Side chains at a minibinder interface with a Curtobacterium DUF6966 protein

The binder covers a surface of the DUF6966 domain-containing protein from Curtobacterium where a tryptophan and a phenylalanine in the C-terminal loop lie among several arginines, with the N-terminal loop alongside. It is a helical minibinder of 78 residues that meets this surface mainly through its first two helices.

Target sequence: MGKQPRTVSALLAEVRGAVDEVRTVAAAEHDSARQGAATWLDSVFADVGTRAELRAAAKLALGLWGGMGSFSDANTREDGAAIDRLGRALTRARRSWFVREG

Starting binder: DVEEYKKILKEVNAQIHSTEDIEELKNIKEGAKEFIEFVKDNAKGDSEESKEYRKLIKEAKRLIKLAEKKIKKLEKNQ

Predicted complex (target, then binder):
Amino acid sequence: MGKQPRTVSALLAEVRGAVDEVRTVAAAEHDSARQGAATWLDSVFADVGTRAELRAAAKLALGLWGGMGSFSDANTREDGAAIDRLGRALTRARRSWFVREG
Amino acid sequence: DVEEYKKILKEVNAQIHSTEDIEELKNIKEGAKEFIEFVKDNAKGDSEESKEYRKLIKEAKRLIKLAEKKIKKLEKNQ
Repeated sequence: MGKQPRTVSALLAEVRGAVDEVRTVAAAEHDSARQGAATWLDSVFADVGTRAELRAAAKLALGLWGGMGSFSDANTREDGAAIDRLGRALTRARRSWFVREG
Repeated sequence: DVEEYKKILKEVNAQIHSTEDIEELKNIKEGAKEFIEFVKDNAKGDSEESKEYRKLIKEAKRLIKLAEKKIKKLEKNQ
């Protein structure tokens, strides 16, 4: 379980799962802007296959925390948990140097 | 497996030379230390594969020292 280095595909699955959770919470709260951000994140990671592509996509995605708009400003506790999960997944992906592609 | 790790180490070497981001260098150091621990059991023994893993560990250690040197250089320029 923790004996092999993480792979690009495993980190992608973590990011995509976290994006799905953000989308689910945003939909339940009728937050159309955050739903749009989730859709944009789908496109950012759509064709990622290499370590370098994964790190670049994660860097771009992390711009949501420091960019325009208030993506990281949680309206509820459920928002906060989903946003934090996504931030952690993106941070792991951004820092993924010793990760296998195969 | 050894071939992909060789590729990873080449990519890391290139990034250490090109980056001026101290936090990135620190993350690379930590990753290299974790890599050494991950493969250390594979490096034990007399097989040709074990010898290859020892070469990978030697290179990872070199990269840690290289990153440390660059961190110090960048901090001095602050």

All structures and outcomes here come from computation, and no affinity has been measured. Each trial makes replacements in the baseline, meaning the best binder so far, and is judged against it.

Trial 1. Gly31→Trp and Phe38→His both fall in helix 2, where the glycine grazes target Phe98 and the phenylalanine lies against target Lys3, Gln4 and Pro5. Predicted binding is far weaker. No reliable pose emerges, so there are no new contacts to read. Tryptophan may be too large for the site, but the histidine could also be responsible.

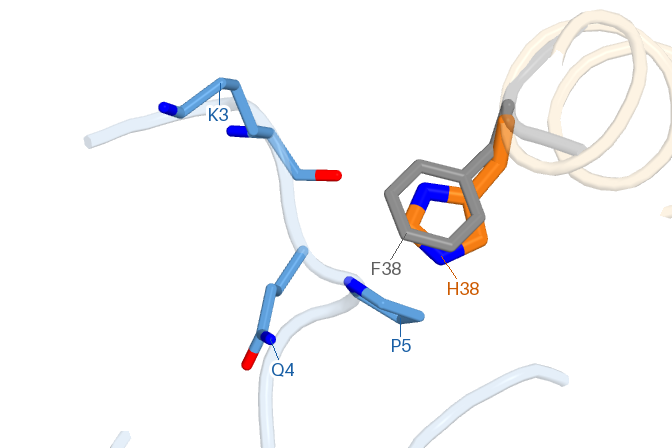
Phe38→His near target Lys3, Gln4 and Pro5, with the variant laid onto the earlier pose, the old side chain gray, the new one orange and target residues blue. These views use one predicted model apiece and draw its polar contacts as dashes; the text counts only contacts that most of the models share.

Trial 2. Ala32→Trp enlarges a helix 2 residue that rests on target Phe98. The variant underperforms in silico. The new ring meets target Trp97 instead and the binder shifts, gaining contacts along helix 2 while its Asp1 and Glu4 lose some with target Arg100 and Glu101. The indole probably cannot fit where the methyl group sat.

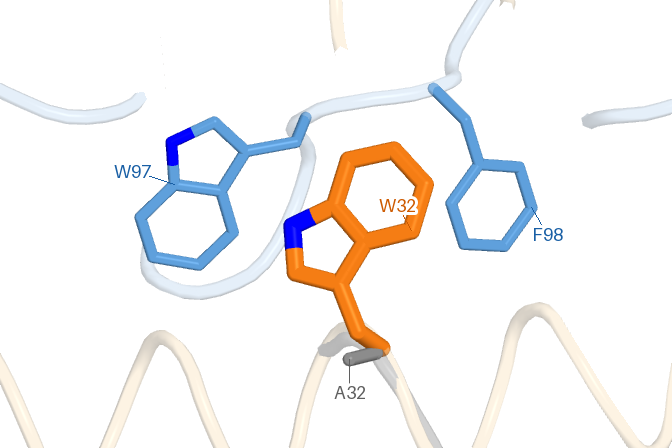
Ala32→Trp with target Trp97 and Phe98, the old binder laid onto the new pose.

Trial 3. Ile8→Gln changes a helix 1 residue packed against target Arg51 and Phe98, and Glu24→Leu removes a salt bridge from helix 2 to target Arg94. Predicted affinity is lower. The binder docks differently, with Gln8 touching target Phe98 and hydrogen bonding to the Arg95 backbone, and Leu24 against target Pro5 and Arg100. Losing either the hydrophobic packing or the charge pair could unsettle the original pose.

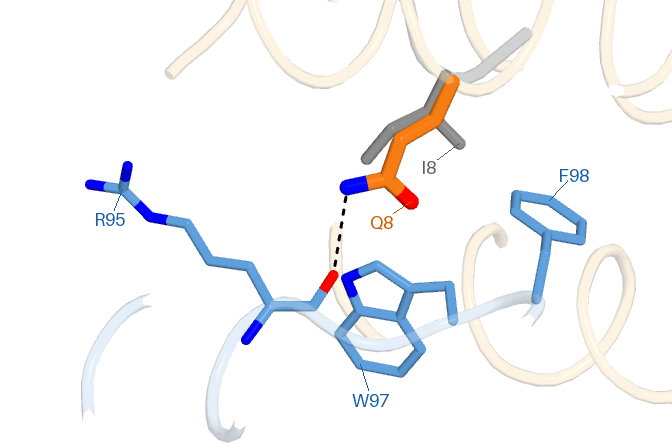
Ile8→Gln with target Arg95, Trp97 and Phe98, the old binder laid onto the new pose.

Trial 4. Asp1→Arg, at the binder's N-terminus, and Glu11→Asp, in helix 1, alter the salt-bridge partners of target Arg100 and Arg51, respectively. This pair underperforms in silico. Arg1 sets a positive charge against target Arg100, and the shorter Asp11 scarcely reaches Arg51. The loss of two charge pairs is the likely cost.

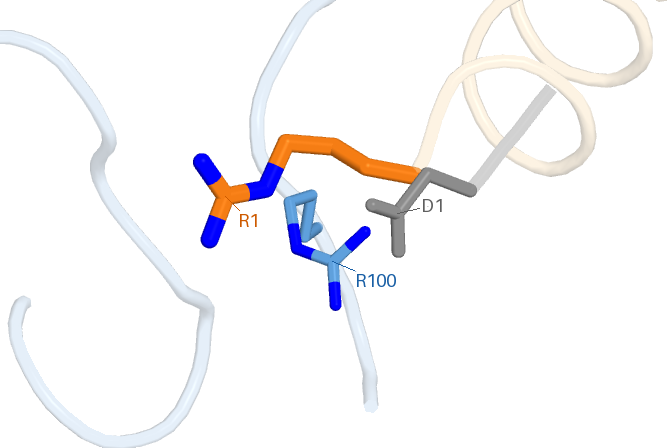
Asp1→Arg beside target Arg100.

Trial 5. Leu9→Met changes a helix 1 contact with target Phe98, and Phe38→Glu replaces the ring lying along target Lys3, Gln4 and Pro5. Predicted binding is stronger, and both replacements enter the baseline. Met9 stays on target Phe98 and Glu38 keeps only Pro5, while binder Glu30 now reaches target Arg95 and binder Leu63, in helix 3, reaches Phe98. Flexible methionine may let the helices settle around that ring, and an acid may suit the basic surroundings, but the two effects cannot be separated.

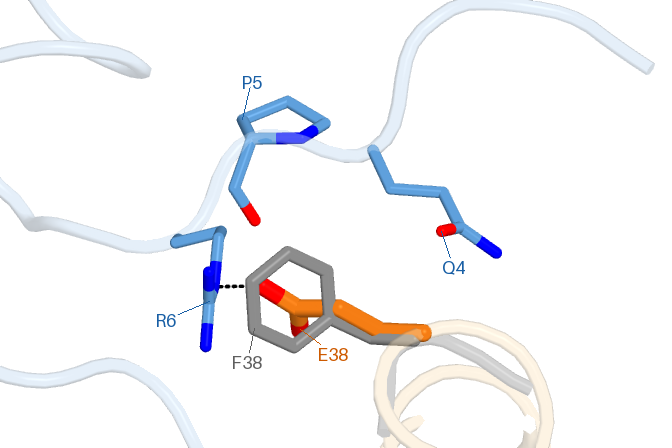
Phe38→Glu with target Gln4, Pro5 and Arg6, the old binder laid onto the new pose.

Trial 6. Asn27→Arg changes a helix 2 residue that lies against target Arg94 and Arg95. Predicted affinity is much lower. The binder adopts another pose, in which Arg27 still sits near a like charge, target Arg100. Repulsion from the original arginine pair plausibly drives the move.

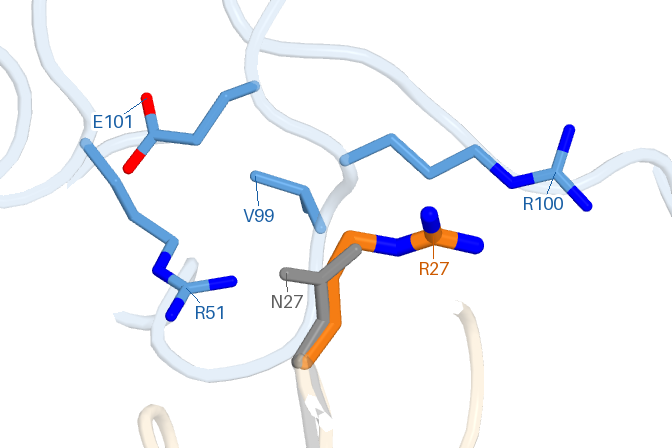
Asn27→Arg with target Arg51, Val99, Arg100 and Glu101, the old binder laid onto the new pose.

Trial 7. Glu4→Val comes with Glu24→Phe. From helix 1, Glu4 forms a salt bridge with target Arg51, leans on Arg100 and hydrogen bonds to the Glu101 backbone, while Glu24 in this baseline rests on target Trp97. The variant underperforms in silico. Phe24 keeps that tryptophan contact, but Val4 only brushes target Arg100. The lost polar bonds at position 4 seem the likelier cause, though neither replacement is tested alone.

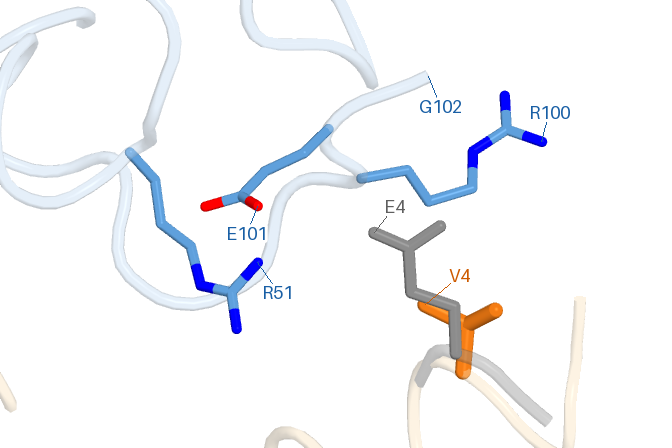
Glu4→Val with target Arg51, Arg100, Glu101 and Gly102.

Trial 8. Glu4→Tyr, on its own, changes that same partner of target Arg51, Arg100 and Glu101. Predicted binding is weaker. Tyrosine preserves the packing and the backbone bond, but offers Arg51 a neutral hydrogen bond in place of a salt bridge. This suggests that the charge itself matters.

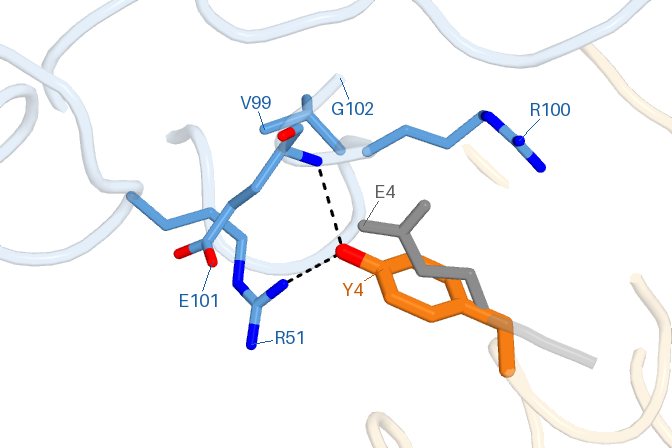
Glu4→Tyr with target Arg51 and Val99 through Gly102.

Trial 9. Glu11→Tyr and Glu38→Tyr replace one acid paired with target Arg51 and another touching target Pro5. Predicted affinity is about the same, and the baseline stands. Tyr11 lies against target Trp97, and Tyr38 against target Lys3 and Arg6. The new packing may offset the lost salt bridge.

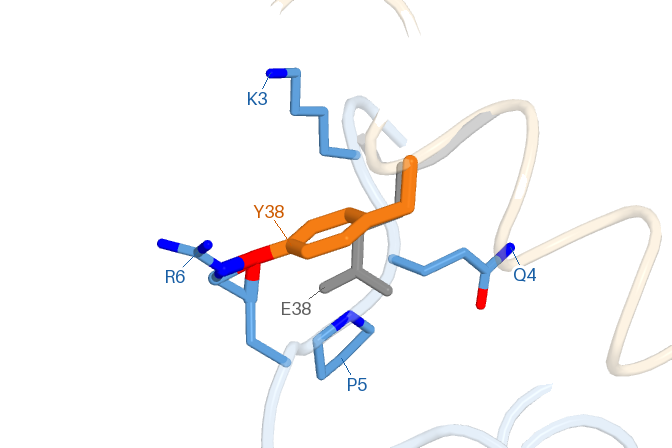
Glu38→Tyr with target Lys3, Gln4, Pro5 and Arg6.

Trial 10. Glu38→Asn puts a neutral amide at the contact with target Pro5. The variant performs much like the baseline in silico and is not kept. Asn38 touches target Gln4 and hydrogen bonds to its backbone, while binder Asn42 and the backbone of Asn38 both bond to target Arg6. Such bonds may do little more than replace those to water, and a charge at position 38 appears dispensable.

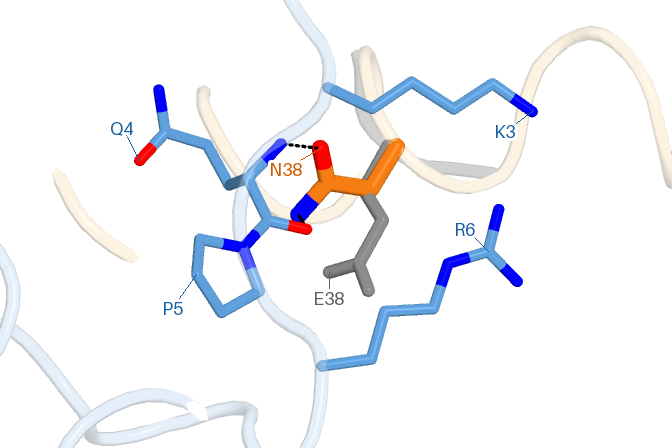
Glu38→Asn beside target Lys3 through Arg6.

Trial 11. Glu24→Ile and Glu30→Lys replace helix 2 acids that touch target Trp97 and Arg95, respectively. Predicted binding weakens. In a different pose, Ile24 has no consistent partner and Lys30 only skims target Arg51. Removing two acids and adding a base probably suits this arginine-rich surface poorly.

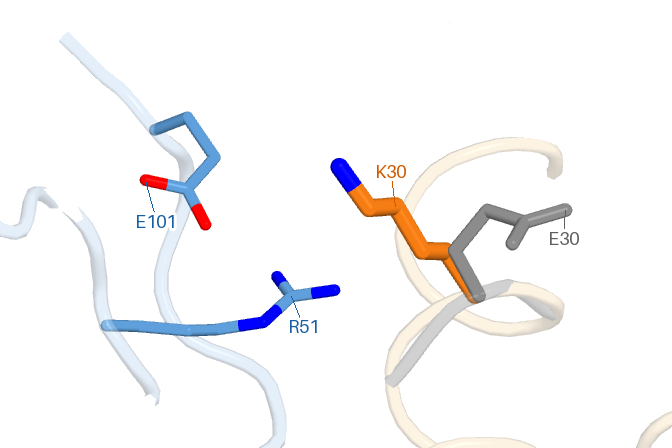
Glu30→Lys with target Arg51 and Glu101, the old binder laid onto the new pose.

Trial 12. Ala32→Leu lengthens the side chain resting on target Phe98. Predicted affinity hardly moves, so alanine stays. Leu32 keeps the contact, and binder Tyr5 moves from target Arg100 to Phe98. Binder Gln15 gains a hydrogen bond to target Trp97 and binder Asp21 a salt bridge to target Lys59, but Glu4 loses its packing on target Arg100 and its bond to the Glu101 backbone. Gains and losses seem to cancel.

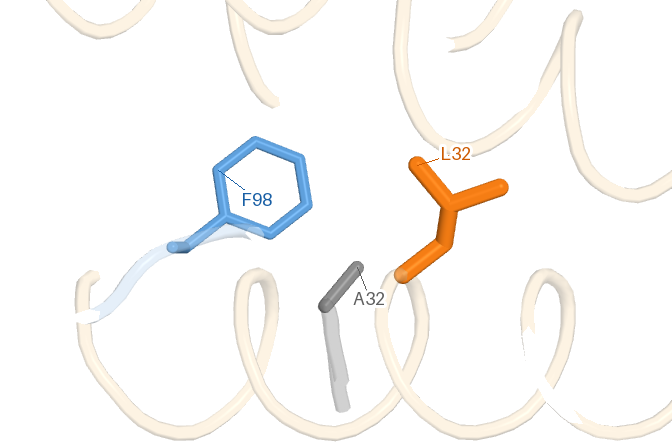
Ala32→Leu beside target Phe98.

Trial 13. Asn27→Asp turns the amide lying against target Arg94 and Arg95 into a carboxylate. The variant outperforms the baseline in silico and takes its place. Asp27 retains the packing and forms salt bridges with both arginines, and binder Ile28 gains contact with target Phe98. Adding a complementary charge with almost no change of shape is the likely benefit, consistent with the opposite result for arginine here.

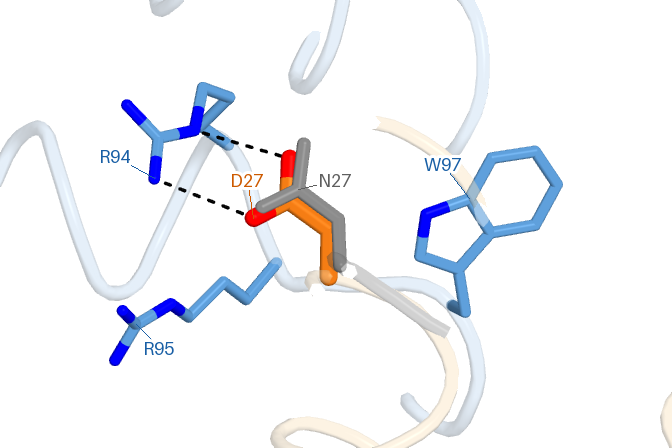
Asn27→Asp with target Arg94, Arg95 and Trp97.

Trial 14. Glu4→Leu replaces the acid engaging target Arg51, Arg100 and Glu101, while Ala32→Tyr enlarges a contact with target Phe98. Predicted binding is far weaker. Leu4 hardly reaches Arg51, and although Tyr32 stays on Phe98, binder Val12 loses that ring and binder Glu24 loses target Trp97. A salt bridge gained between binder Asp1 and target Arg100 does not compensate. Lost polar bonds and crowding may both contribute.

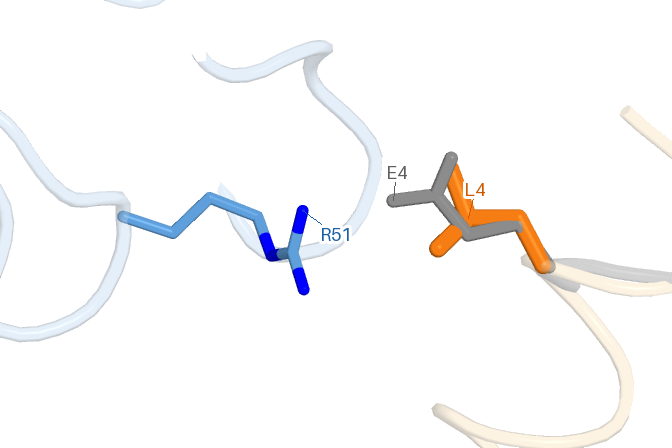
Glu4→Leu with target Arg51, the old binder laid onto the new pose.

Trial 15. Gly31→Asp adds a side chain where the binder only grazes target Arg95 and Phe98. Predicted affinity is essentially level, and glycine is retained. Asp31 pairs with target Arg6, lies along Arg95 through Phe98, and hydrogen bonds to the backbone of Trp97 and Phe98. Binder Ile28 and Glu30 lose their contacts with target Phe98 and Arg95, respectively. The contacts alone do not explain the tie, though burying a carboxylate may be costly.

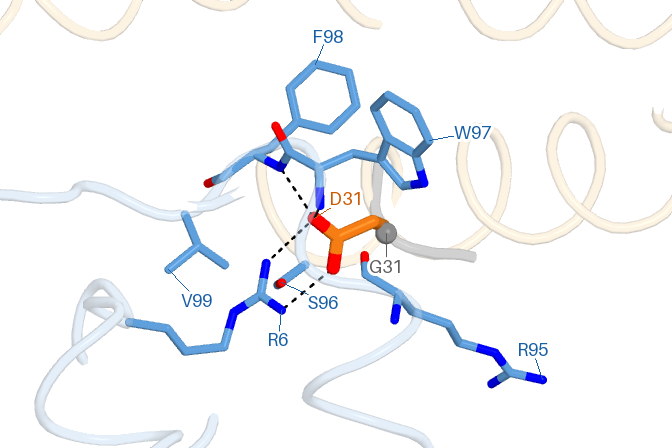
Gly31→Asp with target Arg6 and Arg95 through Val99.

Trial 16. Tyr5→Leu replaces a helix 1 ring lying against target Arg100. There is little change in predicted binding, and the baseline holds. Leu5 makes the same contact, and binder Glu38 gains a salt bridge with target Arg6. Packing here apparently does not require an aromatic ring.

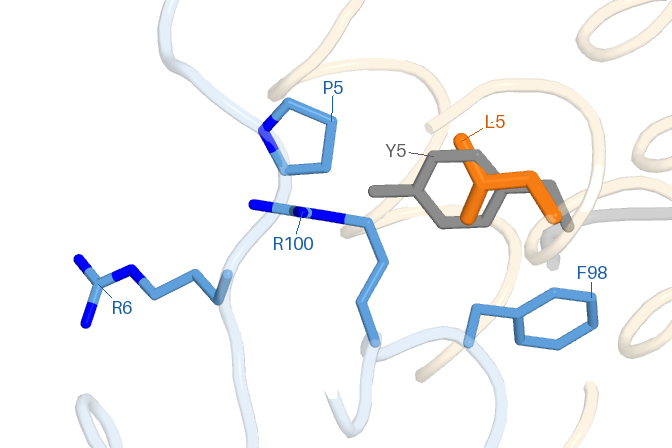
Tyr5→Leu with target Pro5, Arg6, Phe98 and Arg100.

The best design is that of trial 13, carrying Leu9→Met, Asn27→Asp and Phe38→Glu. It far outperforms the starting binder in silico, and its interface is predicted with confidence.

Final binder: DVEEYKKIMKEVNAQIHSTEDIEELKDIKEGAKEFIEEVKDNAKGDSEESKEYRKLIKEAKRLIKLAEKKIKKLEKNQ

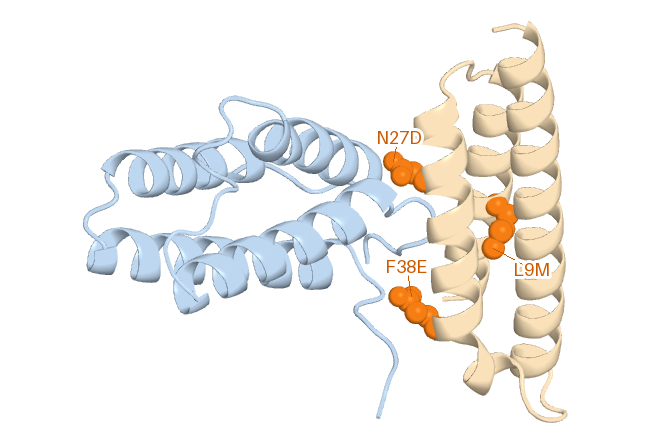
The final complex, with the target pale blue, the binder pale orange and the side chains that differ from the start as orange spheres.

The predictions favor a snug hydrophobic seat for target Trp97 and Phe98, bordered by acids facing the arginines. Binder Ile8, Met9, Val12, Ile28, Ala32, Phe35 and Leu63 surround the phenylalanine, while Val12, Gln15, Glu24 and Ile28 meet the tryptophan, although several of these positions are never varied. The clearest preferences are for aspartate at binder position 27, facing target Arg94 and Arg95, and glutamate at position 4, facing target Arg51. Binder Glu11 also pairs with Arg51 but appears more replaceable. Position 5 accepts tyrosine or leucine, and position 38 tolerates neutral as well as acidic side chains.

The predictions disfavor positive charge near the target's arginines, most clearly at binder position 27, as well as neutral residues at position 4 and large aromatics at position 32, where alanine or leucine fits. Glutamine at 8, hydrophobic residues at 24 and tryptophan at 31 are also suspect, though each is seen only alongside another replacement. Extra contacts alone do not ensure higher predicted affinity, especially when they displace existing ones.